User: The target is a PIN domain-containing protein from Cyanobacteriota: MSYLLDTNHCSYIINGNPQVTDTLKSSSSVTIGISIITYAELLYMTEKSALKSQNLGAVQVFLSDVDLYFIDEETAIIYSRLKSSVFNYFAPQEKSKRRNFSIENLGFSDHDLWIAATAIQHNLTLVSADSDFRRIHQVQPFPLESWV

The starting binder is a nanobody: EVQLVESGGGLVQPGGSLRLSCAASGFGFHRALYSWVRQAPGKGLEWIGRIDAKGNTEYNPSLKSLVTISRDNSKNTLYLQMNSLRAEDTATYYCARNRLFVEYYDPLGTDGLAYWGQGTTVTVSS

In silico complex, binder last:
């Protein structure tokens, strides 16, 4: 099984959360990865922390244990189609309301759409408890789990 | 589950040396940060030092000349080497895993520590 972790699941692993770490131990043939977007979010968390260099060291060691997925042209194509599908699914049907409607009105971040696009591109199971990924999943089904 | 178990405590004469061990179980020892903390009888917790995933150490300035922290990732074990022990070093010694991604903490405090061990007692007495 090949998984793509969200930022929270990475933080749980790094901090030794037993529920997430026990799920990993119970799986015999697991490949885990993160998108470049998730890596950026982890780096931002280290920048905010009181022990910046120590947290960065922990993130770097974690990264050596996981696959890192970059954004490329194929990712951009999938992202654009996904974003369009999400807009069409949730946007009002009345034309005057649609003209002024945006993805931001739904509370989605572009980070979530890029992460979902990465999972779709590489046929990975996205691991997240975030309701935004469940809402994207309603529009475009893709493998989605939560370990919490 | 993360569990930490200290060992190596006991009675030691003033001026002596002692090495404490902390055996860690659970996932991800090699990337975790750990601290040693002590509590003398009737006193509060005193942070001794920490060691990061890369092996870099930081120490309480008042104890820096007396202690050395190390780790052996192949054995999932932390060590606290103490030298030139004095009666005031009598305490229960704990290891604990540092919580990561904490924005604010007292660098000489214990607020950012989790998964504490049960402690091992060191008595320095002639």
């Amino acid at each position: 099984m090949s998984y793509l972790l969200d930022t929270n699941h990475c933080s749980y692993i790094i901090n030794g959360n037993p529920q997430v770490t026990d799920t990993l131990k119970s799986s015999s043939s697991v490949t885990i990865g993160i998108s470049i977007i998730t890596y950026a979010e982890l780096l931002y968390m280290t920048e905010k922390s009181a022990l910046k260099s120590q947290n960065l060291g922990a993130v770097q060691v974690f990264l050596s244990d996981v696959d890192l997925y970059f954004i490329d042209e194929e990712t951009a194509i999938i992202y654009s189609r996904l974003k369009s599908s999400v807009f069409n699914y949730f946007a009002p049907q009345e034309k005057s309301k649609r003209r002024n409607f945006s993805i931001e009105n739904l509370g989605f971040s572009d980070h979530d759409l890029w992460i979902a696009a990465t999972a779709i591109q590489h046929n990975l199971t996205l691991v997240s408890a975030d309701s935004d990924f469940r809402r994207i999943h309603q529009v475009q089904p893709f493998p989605l789990e939560s370990w919490v | 589950e993360v569990q930490l178990v200290e060992s190596g405590g006991g009675l030691v004469q003033p001026g002596g040396s002692l090495r404490l061990s902390c055996a860690a179980s659970g996932f991800g020892f090699h990337r975790a940060l750990y601290s040693w903390v002590r509590q003398a009888p009737g006193k509060g917790l005193e942070w001794i030092g920490r060691i990061d995933a890369k092996g870099n150490t930081e120490y309480n300035p008042s104890l820096k000349s007396l202690v050395t922290i190390s780790r052996d990732n192949s054995k999932n074990t932390l060590y606290l080497q103490m030298n030139s022990l004095r009666a005031e070093d009598t305490a229960t010694y704990y290891c604990a895993r540092n919580r990561l991604f904490v924005e604010y903490y007292d660098p000489l405090g214990t607020d950012g520590l989790a998964y504490w061990g049960q402690g091992t007692t060191v008595t320095v007495s002639s």

Where does it sit?

Reply: On a mostly helical surface, where the target's hydrophobic I13, I14, V61 and F62 lie alongside polar residues such as K48, Q54 and D65. Numbering is sequential along each chain, with no antibody scheme. Every structure and binding outcome here is computed, not measured.

User: With the starting nanobody as parent, is binding better after F27M and R97K, or not?

Reply: Not. It's predicted to be far worse. In the parent, CDR1's F27 rests against the target's I13, T21 and L24, while CDR3's R97 hydrogen-bonds to the target's I14 backbone. The mutant has no reliable placement, so its contacts are unknown.

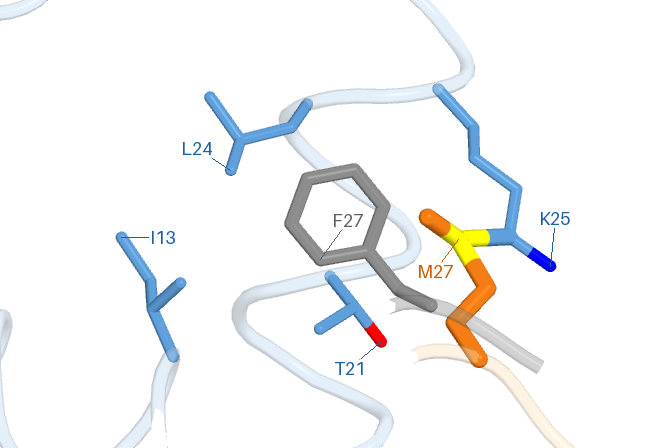
F27M beside target I13, T21, L24 and K25, with the old side chain gray, the new one orange and target residues blue. Each close-up shows one of several predicted models, with close polar atoms joined by dashes; the description keeps to bonds found in a majority of the models.

User: Is binding lower or higher after L33Y and E103N?

Reply: Much lower, by prediction. The parent's L33, in CDR1, touches target Q54, and E103, in CDR3, forms a salt bridge with target K48. The mutant's position is uncertain, but tyrosine may crowd the site, and asparagine lacks the complementary charge.

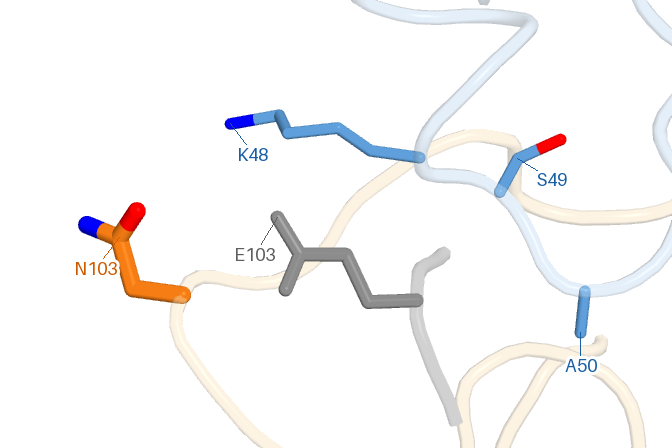
E103N overlaid on the parent's pose, near target K48, S49 and A50.

User: After V102N and Y104D, does the nanobody bind more or less avidly?

Reply: Less avidly, the prediction suggests. In the parent's CDR3, V102 pairs backbone to backbone with target A50, and Y104 makes no lasting contact. The mutant cannot be placed confidently, and these contacts don't explain why.

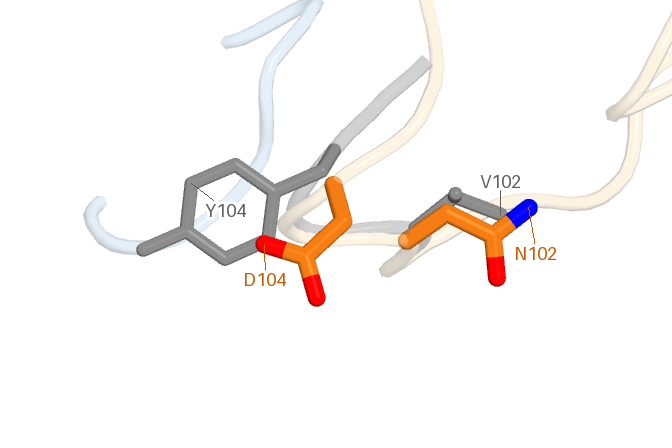
The binder's V102N and Y104D substitutions.

User: Is binding better after N98D and R99I, or not?

Reply: Not. It's computed to be much worse, with no dependable arrangement on the target. Both original CDR3 residues only graze target N15, so the cause may be the loop's shape or its more negative charge.

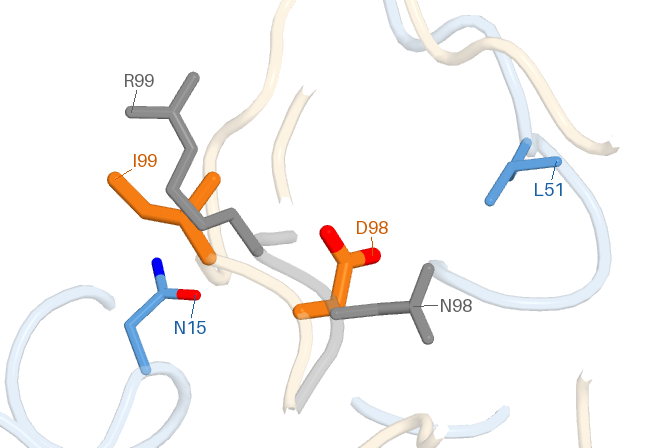
N98D and R99I overlaid on the parent's pose, near target N15 and L51.

User: Is binding lower or higher with R31F and R97Q?

Reply: Far higher, by prediction, and this mutant becomes the parent. In CDR1, R31 touches target V61 and F62 and forms a salt bridge with D65. F31 gives up that bridge but adds target I13 and I14, suggesting that a ring suits this hydrophobic patch. Q97 loses the hydrogen bond to the target's I14 backbone, while the binder's F101 gains contact with target T46. Neither substitution is tested alone.

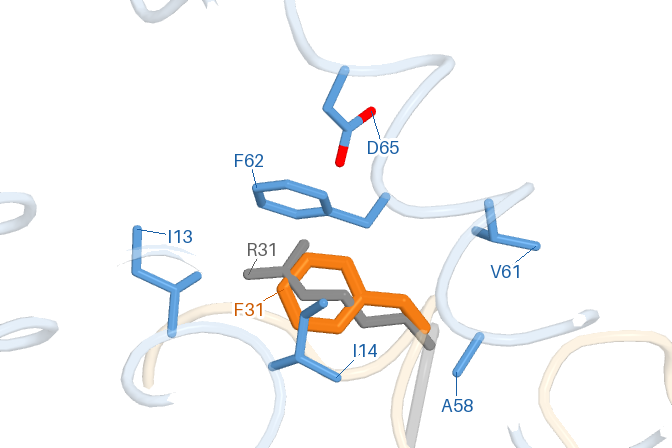
R31F among target I13, I14, V61, F62 and D65.

User: After H30K and V102P, does it bind more or less avidly?

Reply: Far less avidly, in the model. CDR1's K30 still touches target V61 and replaces histidine's hydrogen bond to D65 with a salt bridge. P102 keeps the backbone bond to target A50. These contacts don't explain the drop, though proline may strain CDR3.

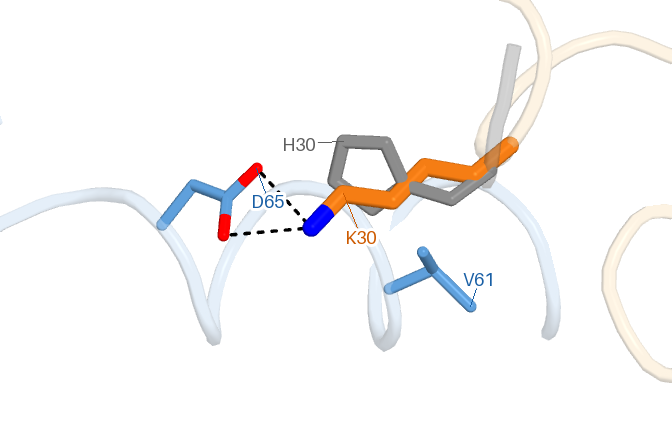
H30K beside target V61 and D65.

User: Is binding better after Q97R and V102L, or not?

Reply: Better, yes, by prediction, so this is the new parent. Glutamine only brushes the target, whereas the restored arginine again hydrogen-bonds to its I14 backbone, which plausibly helps. L102 keeps valine's backbone bond to target A50, and its share of the gain cannot be separated.

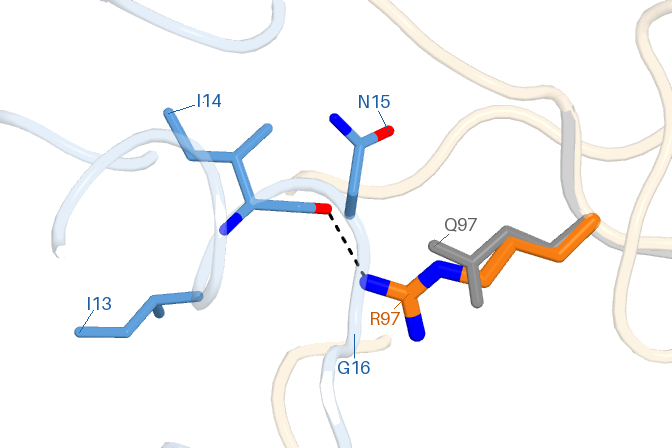
Q97R beside target I13, I14, N15 and G16.

User: Is binding lower or higher after E103L and Y115G?

Reply: Predicted binding is much lower, with no trustworthy pose. Leucine cannot reproduce E103's salt bridge with target K48, and glycine removes the CDR3 tyrosine that hydrogen-bonds to the target's G16 backbone. Either loss could matter.

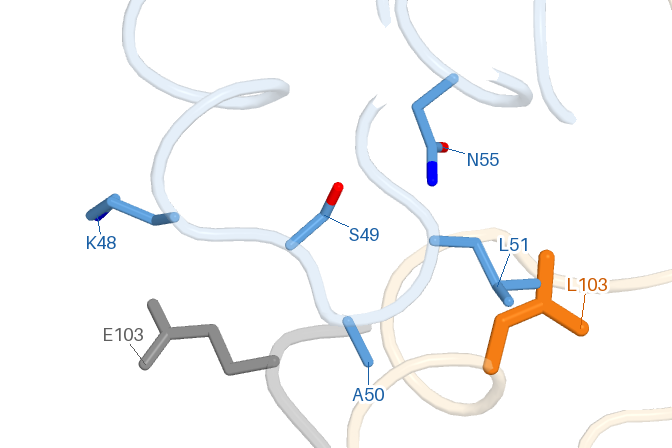
E103L overlaid on the parent's pose, near target K48, A50 and L51.

User: After L33T and D52N, does it bind more or less avidly?

Reply: Much less avidly, the model suggests. Both positions still touch target Q54, and CDR2's N52 adds hydrogen bonds to target S53. The binder's L100, however, loses target I14, so the new polar contacts may come at the expense of hydrophobic packing.

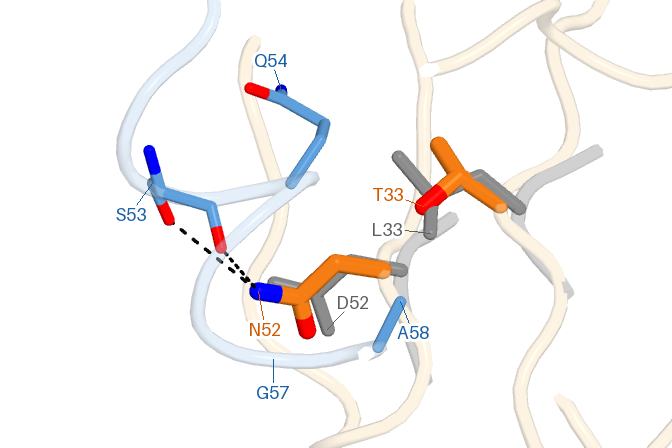
L33T and D52N near target S53, Q54, G57 and A58.

User: Is binding better after F31R and N98H, or not?

Reply: Not. It's predicted to be far worse. R31 regains the salt bridge with target D65 but leaves I13 and I14, while H98 only skims target N15 and L51. This fits a preference for hydrophobic packing at position 31, although H98 may also hurt.

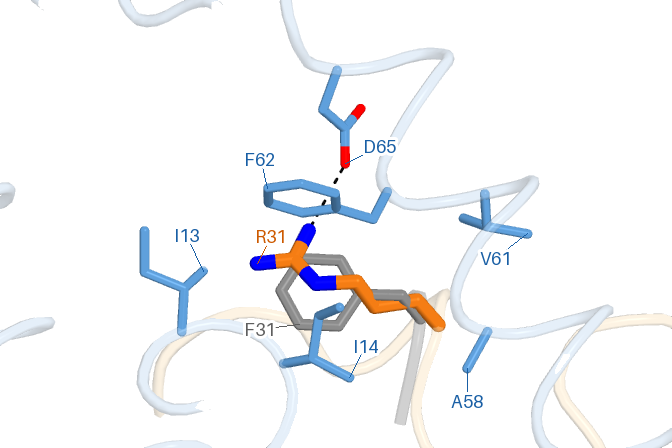
F31R among target I13, I14, V61, F62 and D65.

User: Is binding lower or higher with Y104D and T110V?

Reply: Neither; it's predicted to be essentially the same, and the parent stays. Either side chain at position 104 scarcely reaches target A50, and neither at 110 has a stable contact. Although the binder's F101 loses its packing against target N55, these peripheral CDR3 positions appear tolerant. That makes V102N the likelier problem in its earlier pairing with Y104D.

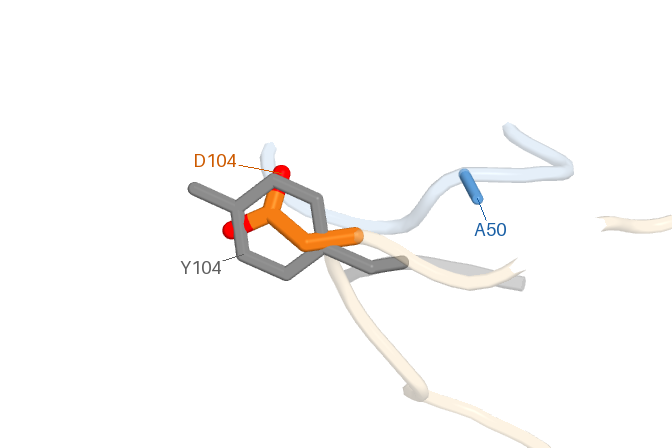
Y104D beside target A50.

User: After R50K and R99P, does it bind more or less avidly?

Reply: Far less avidly, by prediction, and where the mutant sits is uncertain. The parent's R50, in CDR2, lies against target L51, while R99 only grazes target N15. Lysine keeps the charge but is shorter, and proline may distort CDR3 just before L100 and F101, which both press against the target.

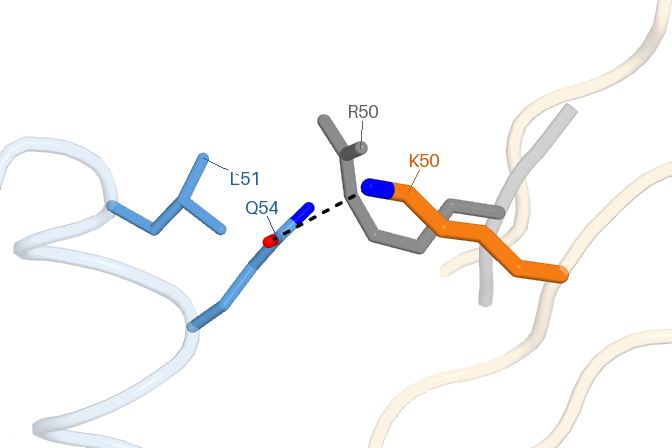
R50K near target L51 and Q54.

User: Is binding better after F27Y and H30K, or not?

Reply: Not better; modelled binding is about unchanged, so the parent is kept. Y27 covers target I13, T21 and L24 as phenylalanine does, and K30 again pairs with target D65. Since H30K is tolerated here, proline is the likelier problem in the earlier H30K and V102P mutant.

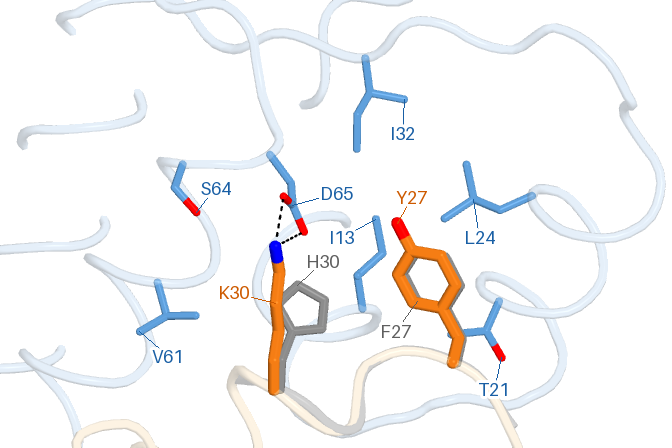
F27Y and H30K near target I13, T21, L24, V61 and D65.

User: Is binding lower or higher after R50Y and D52S?

Reply: Lower, by prediction. Y50 keeps target L51 and adds packing and a hydrogen bond with target Q54, which S52 touches just as aspartate does. Yet the binder's L100 again loses target I14, hinting that changes around Q54 can loosen hydrophobic contacts elsewhere.

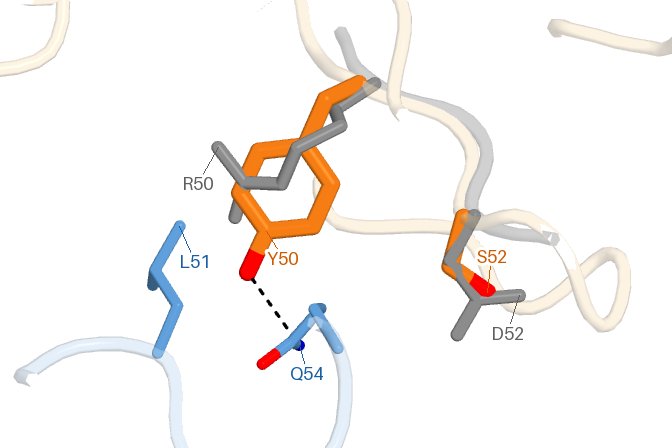
R50Y and D52S beside target L51 and Q54.

User: After D52T and R97H, does it bind more or less avidly?

Reply: Less avidly, it seems from the model. T52 still touches target Q54, but H97 rests on target G16 instead of bonding to the I14 backbone. The binder's L33 and R50 lose target Q54 and L51, its Y115 trades the G16 hydrogen bond for packing on target N17 and P18, and its F27 reaches target I32. Together, these suggest that the nanobody shifts into a poorer fit.

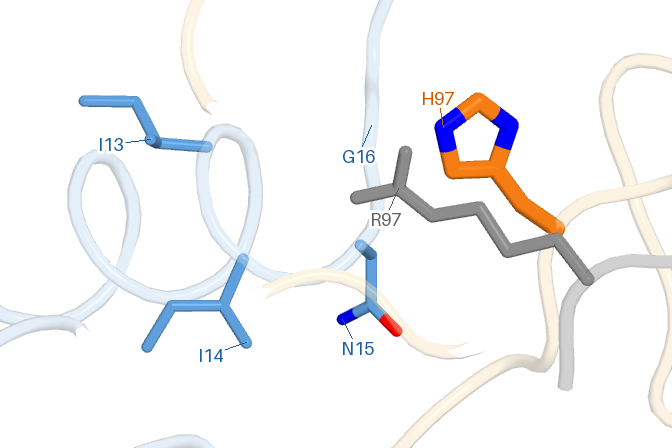
R97H beside target I13, I14, N15 and G16.

User: Is binding better after F31T and L100T, or not?

Reply: Not. It's computed to be far worse, with no reliable placement. The parent's F31 covers target I13, I14, V61 and F62, and its L100 sits against target I14, N55 and A58. Threonine is smaller and more polar than either, so it probably leaves this patch poorly filled.

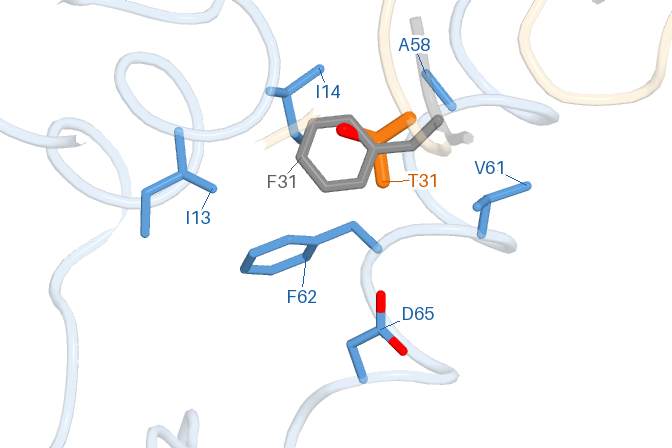
F31T among target I13, I14, A58, V61 and F62.

User: Which design comes out best overall?

Reply: The current parent, which carries R31F and V102L and is predicted to bind far better than the starting nanobody, with a confidently modelled interface: EVQLVESGGGLVQPGGSLRLSCAASGFGFHFALYSWVRQAPGKGLEWIGRIDAKGNTEYNPSLKSLVTISRDNSKNTLYLQMNSLRAEDTATYYCARNRLFLEYYDPLGTDGLAYWGQGTTVTVSS

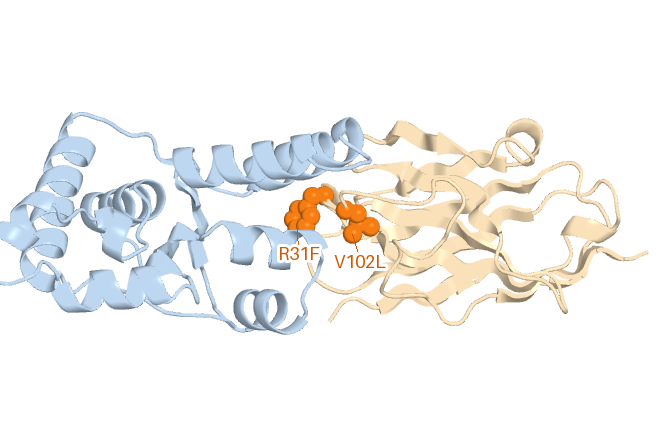
The whole final complex, with the target pale blue, the binder pale orange and the changed side chains, F31 and L102, as orange spheres.

User: What does this target want from a binder?

Reply: The predictions favor large hydrophobic side chains over the target's I13, I14, V61 and F62. The binder's F31 and L100 serve that role, together with F101, which also reaches target M45 and V59 but is never substituted. Beside them, position 27 accepts either phenylalanine or tyrosine.

Around this core, they favor keeping arginine at 97 for the target's I14 backbone, glutamate at 103 for its K48, and tyrosine at 115 for its G16 backbone. Position 102 bonds to target A50 through its backbone and does well with valine or leucine. The binder's L33, R50 and D52, facing target L51 and Q54, seem best left alone, whereas positions 30, 104 and 110 allow some variation.

The predictions disfavor arginine or threonine at 31, proline at 99 or 102, asparagine at 102, and extra hydrogen bonds that come with lost packing on target I14. Because every mutant carries two substitutions, each of these single-position preferences remains an inference.